The target was antibiotic biosynthesis monooxygenase from Gammaproteobacteria.

Target sequence: MLTIIARPTVDPTQLEKVKAAMLELVMQSRQEEGCLFYELHQDKQQSNRFVFVETWQNKALWKQHMEGEAIRTFNEKISGAIIGFELQEMTKIA

Starting nanobody, numbered sequentially along the chain: QVQLVESGGGLVQPGGSLRLSCAASGSSGLILASGWYRQAPGKQRELVAHINLFGFKNYADSVKGRFTISRDNAKNTVYLQMNSLKPEDTAVYYCNEDYIDFDSDNEDGIDFEDSWGQGTQVTVSS

Predicted starting complex, target first:
């Protein structure tokens, strides 16, 4: 199992557009092969910071997701409005 | 492993244009970010342009409005279009990419890597 934490920072002037696209990405990603868990969290103090919490069956299926239609459509919609991005792999311990 | 090869450097007159290419080859990778850096003789390497996974672009102040970074994902190639070139743009230009290597022997996870090209010379001279 692969656990991914993705931390986008959104251009605050485009927040509503990007948040709507992120919600659509969540719904599409949950239907993909190998997606076991897919959640989006918004920071309460810095509302332009988000966290995706994802669990995938394996890294090959996560690679398919990252190269897939849902991500491609998302990237087109947000058109460079994600100004920062951190990506972590985690081990689920509990 | 991702290998990077720069091309498109050369000698050009002031006011001219060049297009640099950085072609990625080798193992299967997800490119998280790509950048162009330059180093003139006797100076530190400096960032010129950067593009993240989502298309956000950032430029050094000295090149804003003259240089454009772009990425063609189908060709695994990053470009630097350099217009209105000046003598102070003379340097060796390097590409750098941050990526995830899916072909590594690390069965327990993904590997975060970066690669540098060997550089391409740009000379702007009368």
């Amino acid at each position: 199992m692969l656990t991914i934490i993705a931390r986008p920072t959104v251009d605050p002037t485009q927040l509503e557009k990007v948040k709507a696209a992120m919600l659509e990405l969540v719904m599409q990603s949950r239907q993909e092969e190998g997606c076991l868990f897919y959640e989006l969290h918004q920071d309460k103090q810095q509302s332009n910071r988000f966290v995706f919490v994802e669990t995938w069956q394996n890294k090959a299926l996560w690679k398919q997701h990252m190269e897939g239609e849902a991500i491609r459509t998302f990237n087109e919609k947000i058109s460079g409005a994600i100004i920062g991005f951190e990506l972590q792999e985690m081990t689920k311990i509990a | 492993q991702v290998q990077l090869v720069e091309s498109g450097g050369g000698l050009v007159q002031p006011g001219g244009s060049l297009r640099l290419s950085c072609a990625a080859s080798g193992s299967s990778g997800l490119i998280l970010a790509s950048g162009w850096y330059r180093q003139a003789p006797g100076k530190q390497r400096e960032l010129v342009a950067h593009i993240n996974l989502f298309g956000f672009k950032n430029y050094a102040d000295s090149v804003k409005g003259r240089f454009t970074i772009s990425r063609d994902n189908a060709k695994n190639t990053v470009y630097l279009q350099m217009n209105s070139l000046k003598p102070e743009d003379t340097a060796v230009y390097y590409c750098n990419e941050d990526y995830i290597d899916f072909d590594s022997d690390n069965e327990d996870g993904i590997d975060f890597e970066d690669s540098w090209g060997q550089g391409t010379q740009v000379t702007v001279s009368s």

All structures and binding outcomes described here were computed rather than measured.

## Mutant 1

Ser28→Phe, Leu53→Glu and Phe56→Tyr were predicted to be highly detrimental to binding relative to the starting design. No reliable pose emerged. In the binder's CDR1, Phe28 could not reproduce serine's hydrogen bond to target Lys63, while in CDR2, Glu53 may have brought a charge too near target Met66 and Phe85.

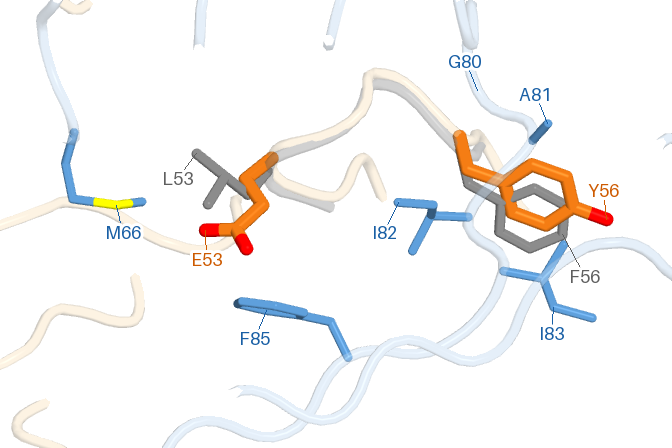
Phe56→Tyr and Leu53→Glu overlaid on the earlier pose near target Met66, Gly80, Ile83 and Phe85, with old side chains gray, new ones orange and target residues blue. The close-ups each come from a single predicted structure, whose polar contacts are dashed; some don't hold up in repeat predictions, and the text doesn't count them.

## Mutant 2

For Phe54→Leu, Phe102→Tyr and Phe112→Tyr, the predicted effect on binding was strongly unfavorable. Binder Phe54 had rested against target Phe74, Asn75, Ile78, Ile82 and Phe85. Leucine may have underfilled this largely hydrophobic patch, but without a dependable pose, the hydroxyls added in CDR3 were also suspect.

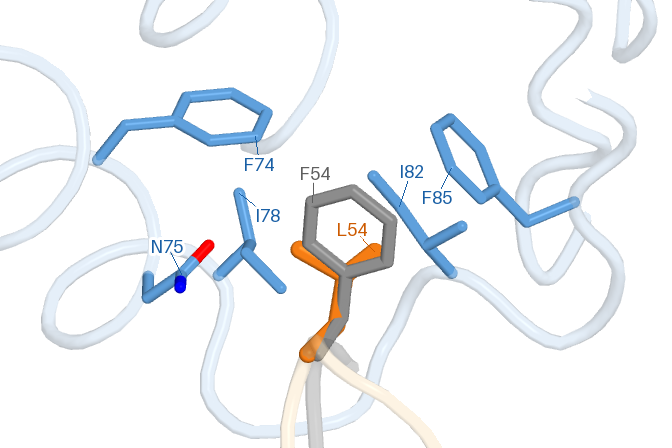
Phe54→Leu overlaid on the earlier pose near target Phe74, Ile78, Ile82 and Phe85.

## Mutant 3

With Phe56→Trp and Phe102→Gln applied, predicted binding was greatly reduced. The binder could not be placed with confidence. Its Phe56 had contacted target Gly80 and Ile83, where tryptophan may have been too bulky, and its Phe102 had met target Trp62 and Lys63, where glutamine offered less nonpolar surface.

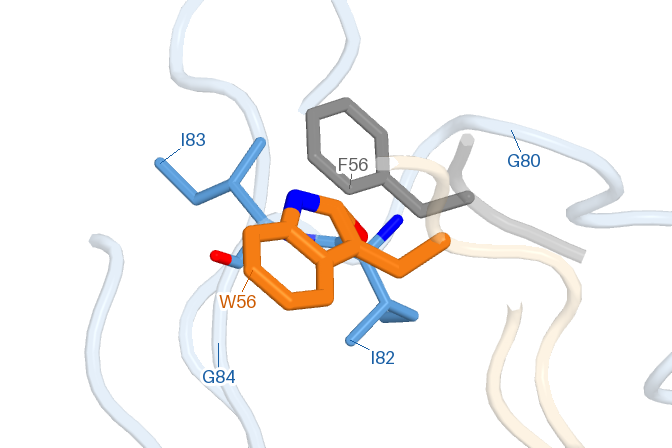
Phe56→Trp beside target Gly80, Ile82, Ile83 and Gly84.

## Mutant 4

Carrying Leu30→Asn, Asn52→Gly and Phe56→Leu, the binder formed a far weaker predicted interaction than the working design. Its pose was uncertain. The swaps removed the side chain that hydrogen-bonded to the backbone of target Ile82, and plausibly weakened packing against target Met66 and Ile83.

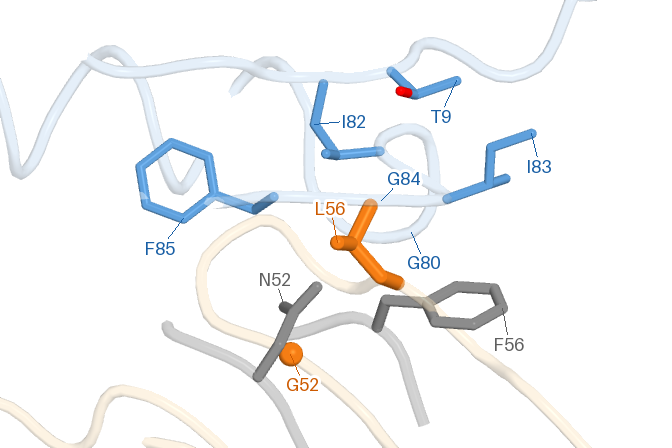
Phe56→Leu and Asn52→Gly near target Gly80, Ile82, Ile83 and Phe85.

## Mutant 5

Per the model, binding after Ser28→Ile, Leu53→Phe and Phe54→Met moved sharply downward. Binder Ile28 lost the hydrogen bond to target Lys63. Met54 kept the backbone bond to target Gly80 but no longer reached Phe74 or Asn75. New packing of binder Phe53 against target Met66 and Ile71 apparently did not compensate.

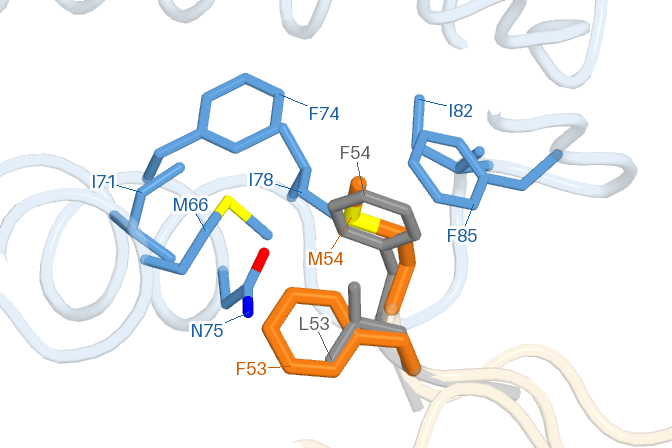
Phe54→Met and Leu53→Phe among target Met66, Ile71, Phe74, Ile78 and Phe85.

## Mutant 6

Phe56→Leu and Ile110→Leu were expected to be very detrimental to binding. Binder Leu56 retained target Ile83 but lost Gly80, whereas Leu110 preserved isoleucine's contacts with target Leu2, Lys59, Trp62 and Glu89. A flat ring may cover glycine better than leucine does, although this modest change hardly explained the size of the drop.

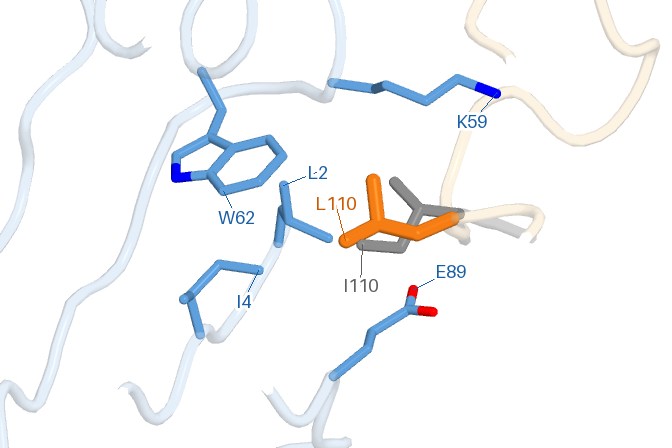
Ile110→Leu among target Leu2, Ile4, Lys59, Trp62 and Glu89.

## Mutant 7

The computed effect of Leu53→Glu with Asn106→Thr was highly unfavorable for binding. No trustworthy pose resulted. Binder Asn106 had bonded to target Lys59 through its backbone, as threonine also could in principle. The likelier problem, shared with mutant 1, was a carboxylate beside the target's nonpolar Met66 and Phe85.

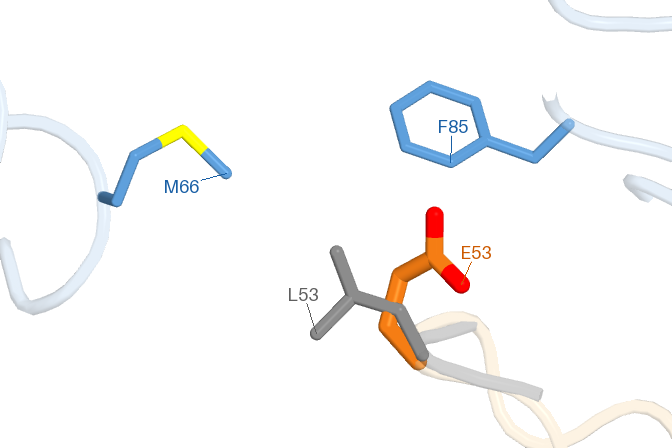
Leu53→Glu overlaid on the earlier pose near target Met66 and Phe85.

## Mutant 8

With Ser28→Asp and Ile110→Leu applied, predicted binding was enhanced, and both swaps entered the working design. Binder Asp28 replaced the hydrogen bond to target Lys63 with a salt bridge, despite the like charge of target Glu67 nearby. Leu110 kept packing against target Lys59, Trp62 and Glu89, though not Leu2. The charge pairing was a plausible source of the gain, but neither swap was tested alone. Leu110's presence here also pointed to Phe56→Leu as the liability in mutant 6.

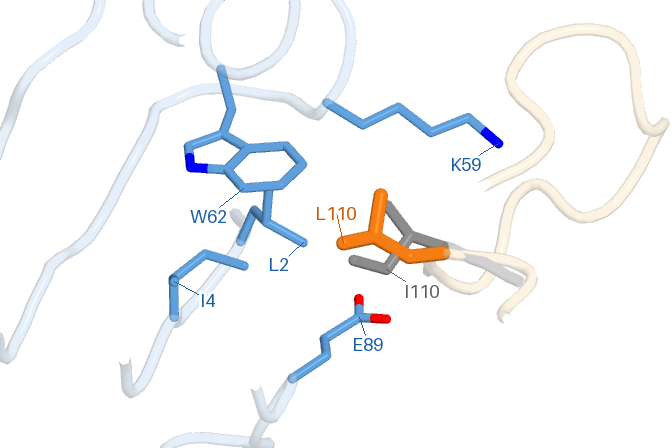
Ile110→Leu beside target Leu2, Ile4, Lys59, Trp62 and Glu89.

## Mutant 9

Carrying Phe54→Gly, Ser104→Asp and Leu110→Val, the binder was modelled to interact far more weakly than the new working design. It found no convincing pose. Glycine presumably left the patch around target Phe74 and Phe85 uncovered, and the shorter valine may have lost reach toward target Trp62.

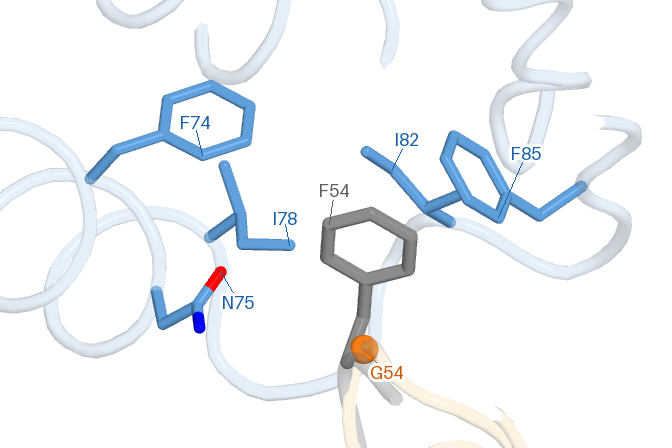
Phe54→Gly overlaid on the earlier pose near target Phe74, Ile78, Ile82 and Phe85.

## Mutant 10

In the model, binding after Gly55→Arg and Phe56→Met fell steeply. Binder Arg55 only grazed target Ser79 and Gly80, and Met56 still contacted Ile83, but binder Asn52 lost its hydrogen bond to the backbone of target Ile82. Replacing a flexible glycine, or the neighboring ring, may have disturbed CDR2.

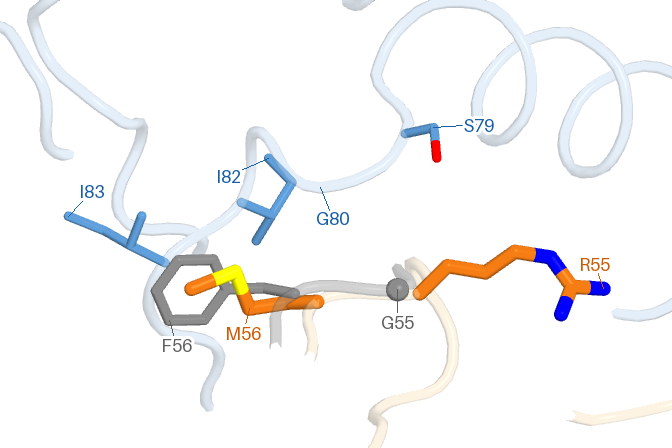
Phe56→Met and Gly55→Arg near target Ser79, Gly80, Ile82 and Ile83.

## Mutant 11

Phe56→Ala, Glu107→Pro and Phe112→Arg were predicted to be detrimental to binding. Binder Ala56 merely brushed target Ile83, and Arg112 traded packing against target Leu87 for a hydrogen bond to its backbone. Binder position 107 made no stable contact before or after, so lost hydrophobic coverage was a reasonable explanation.

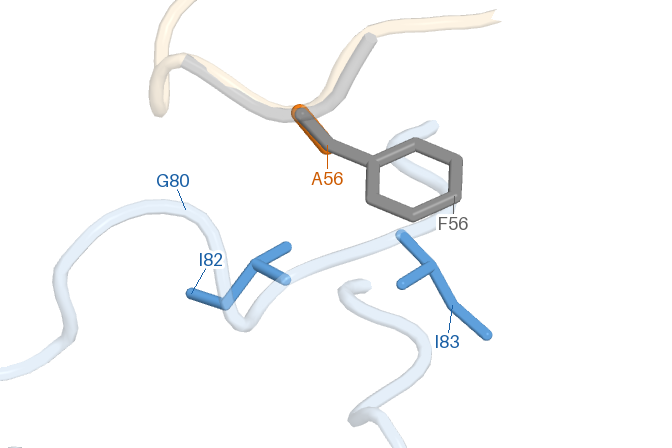
Phe56→Ala beside target Gly80, Ile82 and Ile83.

## Mutant 12

For Phe54→Leu and Phe102→Asn, the modelled effect on binding was severely unfavorable. The pose was unresolved. The binder had given up aromatic rings at separate sites, against target Phe74 and Phe85 and against target Trp62, and either loss could have mattered.

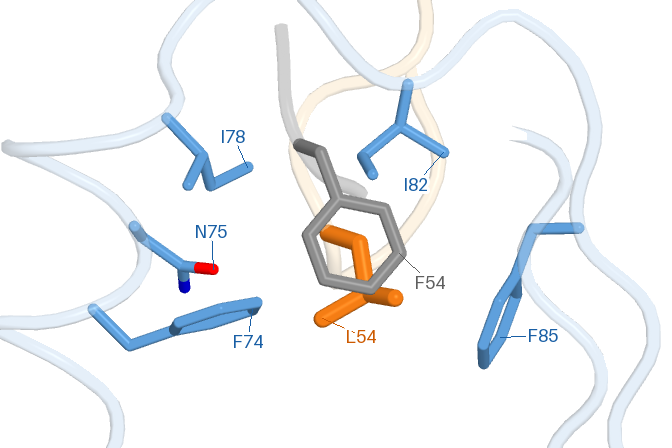
Phe54→Leu among target Phe74, Asn75, Ile78, Ile82 and Phe85.

## Mutant 13

With Leu30→Gly and Phe54→Trp applied, expected binding was much reduced. No reliable complex was obtained. Glycine removed the side chain that had lain against target Trp62 and Met66, while tryptophan, although aromatic, may have been too large for the site binder Phe54 had occupied.

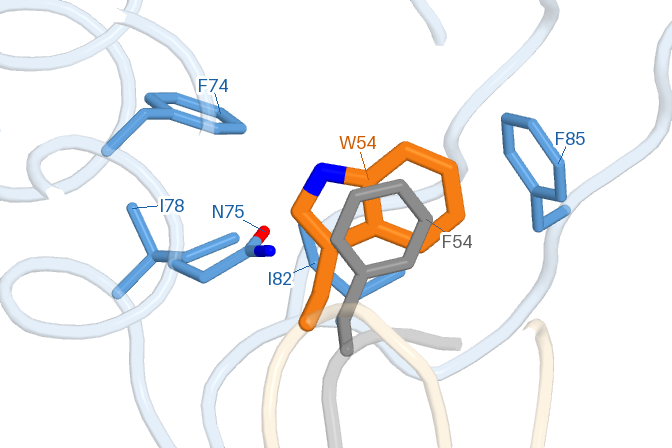
Phe54→Trp among target Phe74, Asn75, Ile78, Ile82 and Phe85.

## Mutant 14

Carrying Asp28→Lys, Phe54→Ala and Phe112→Tyr, the binder formed a much weaker computed interaction than the working design. Its placement was uncertain. Lysine probably turned attraction to target Lys63 into repulsion, and alanine could cover little of the hydrophobic surface around target Ile78.

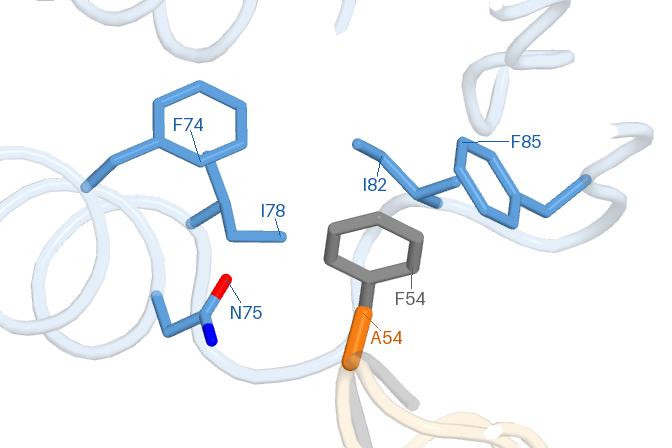
Phe54→Ala overlaid on the earlier pose near target Phe74, Ile78, Ile82 and Phe85.

## Mutant 15

Per the model, binding after Ser104→Gly, Asp105→Pro and Gly109→Ser moved upward, and all three swaps joined the working design. Binder Ser109 lost glycine's backbone hydrogen bond to target Lys59, but the backbones of binder Phe102, Gly104 and Glu107 gained bonds to that residue. Binder Asp108 also bonded to the backbone of target Met1.

Pro105 and Ser109 themselves touched the target only lightly. Because glycine permits unusual backbone angles and proline restricts them, the swaps may jointly have reshaped CDR3 around target Lys59.

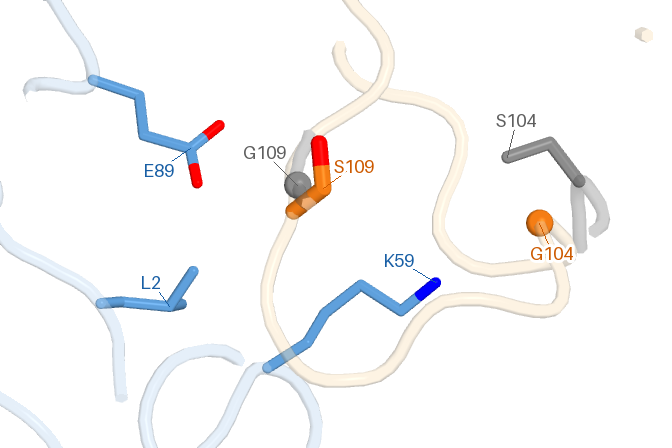
Gly109→Ser and Ser104→Gly near target Leu2, Lys59 and Glu89.

## Mutant 16

Glu107→Tyr and Leu110→Lys were predicted to be strongly detrimental to binding relative to the updated working design. The pose shifted. Binder Lys110 lost leucine's contacts with target Leu2, Lys59, Trp62 and Glu89, while Tyr107 left target Lys59 and Ala60 for Leu87 and Glu89. Binder Phe102 and Asn106 also lost their backbone bonds to target Lys59. A positive charge may have been ill-suited to a partly hydrophobic site beside another lysine.

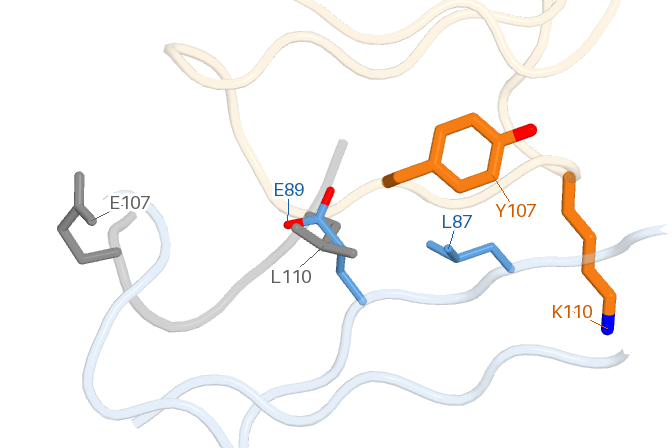
Glu107→Tyr and Leu110→Lys near target Leu87 and Glu89, with the old binder overlaid on the new pose.

## Mutant 17

For Gly29→Thr, Asn52→Gln and Asn106→Asp, the predicted effect on binding was roughly neutral, and the swaps were not kept. Binder Thr29 made no lasting contact, and Asp106 preserved the backbone bond to target Lys59. Gln52 lost the bond to target Ile82, and binder Phe54 lost its bond to target Gly80. New packing of binder Leu53 against target Phe85 may have offset these losses.

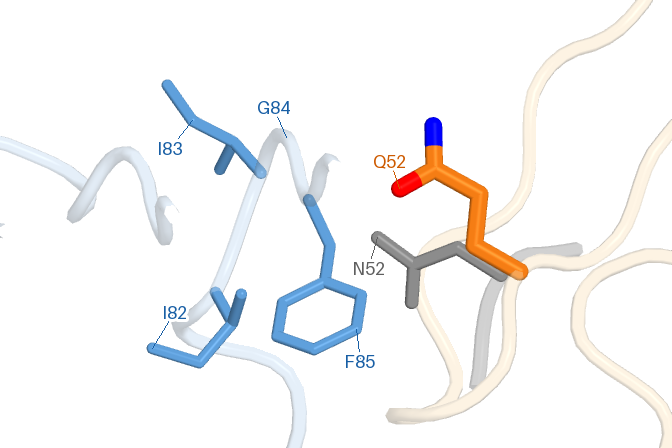
Asn52→Gln beside target Ile82, Ile83, Gly84 and Phe85.

## Final design and target preferences

The best predicted binder was mutant 15, which had a confidently modelled interface and differed from the start by Ser28→Asp, Ser104→Gly, Asp105→Pro, Gly109→Ser and Ile110→Leu.

Final sequence: QVQLVESGGGLVQPGGSLRLSCAASGSDGLILASGWYRQAPGKQRELVAHINLFGFKNYADSVKGRFTISRDNAKNTVYLQMNSLKPEDTAVYYCNEDYIDFDGPNEDSLDFEDSWGQGTQVTVSS

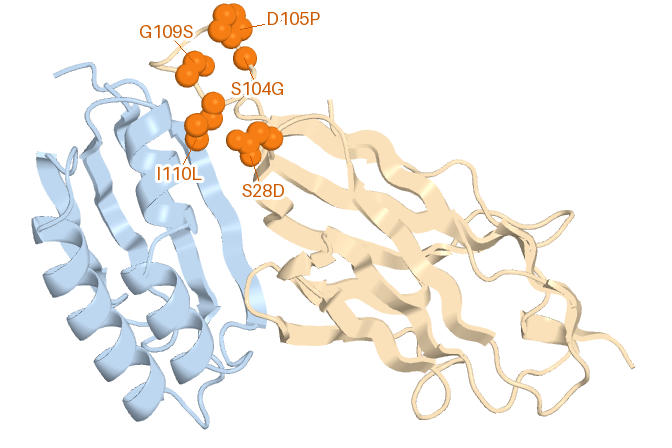
The final complex, with the target pale blue, the binder pale orange and side chains that differ from the start as orange spheres.

Because swaps were always combined, preferences at single positions remained inferences. The predictions favored a hydrophobic core of contacts: binder Phe54 against target Phe74, Ile78, Ile82 and Phe85; binder Phe56 against target Ile83; binder Leu30, Ile100, Phe102 and Leu110 around target Trp62; and binder Phe112 against target Leu87. Around this core, they favored an acidic residue at binder position 28, facing target Lys63, and a CDR3 containing Gly104, Pro105 and Ser109 whose backbone engaged target Lys59.

Binder positions 29, 52 and 106 appeared to tolerate some change. The predictions argued against replacing Phe54, Phe56, Phe102 or Phe112, since every mutant that did so fared worse, even with another aromatic residue. They also disfavored combinations that removed Leu30, put glutamate at binder position 53, or put lysine at 28 or 110.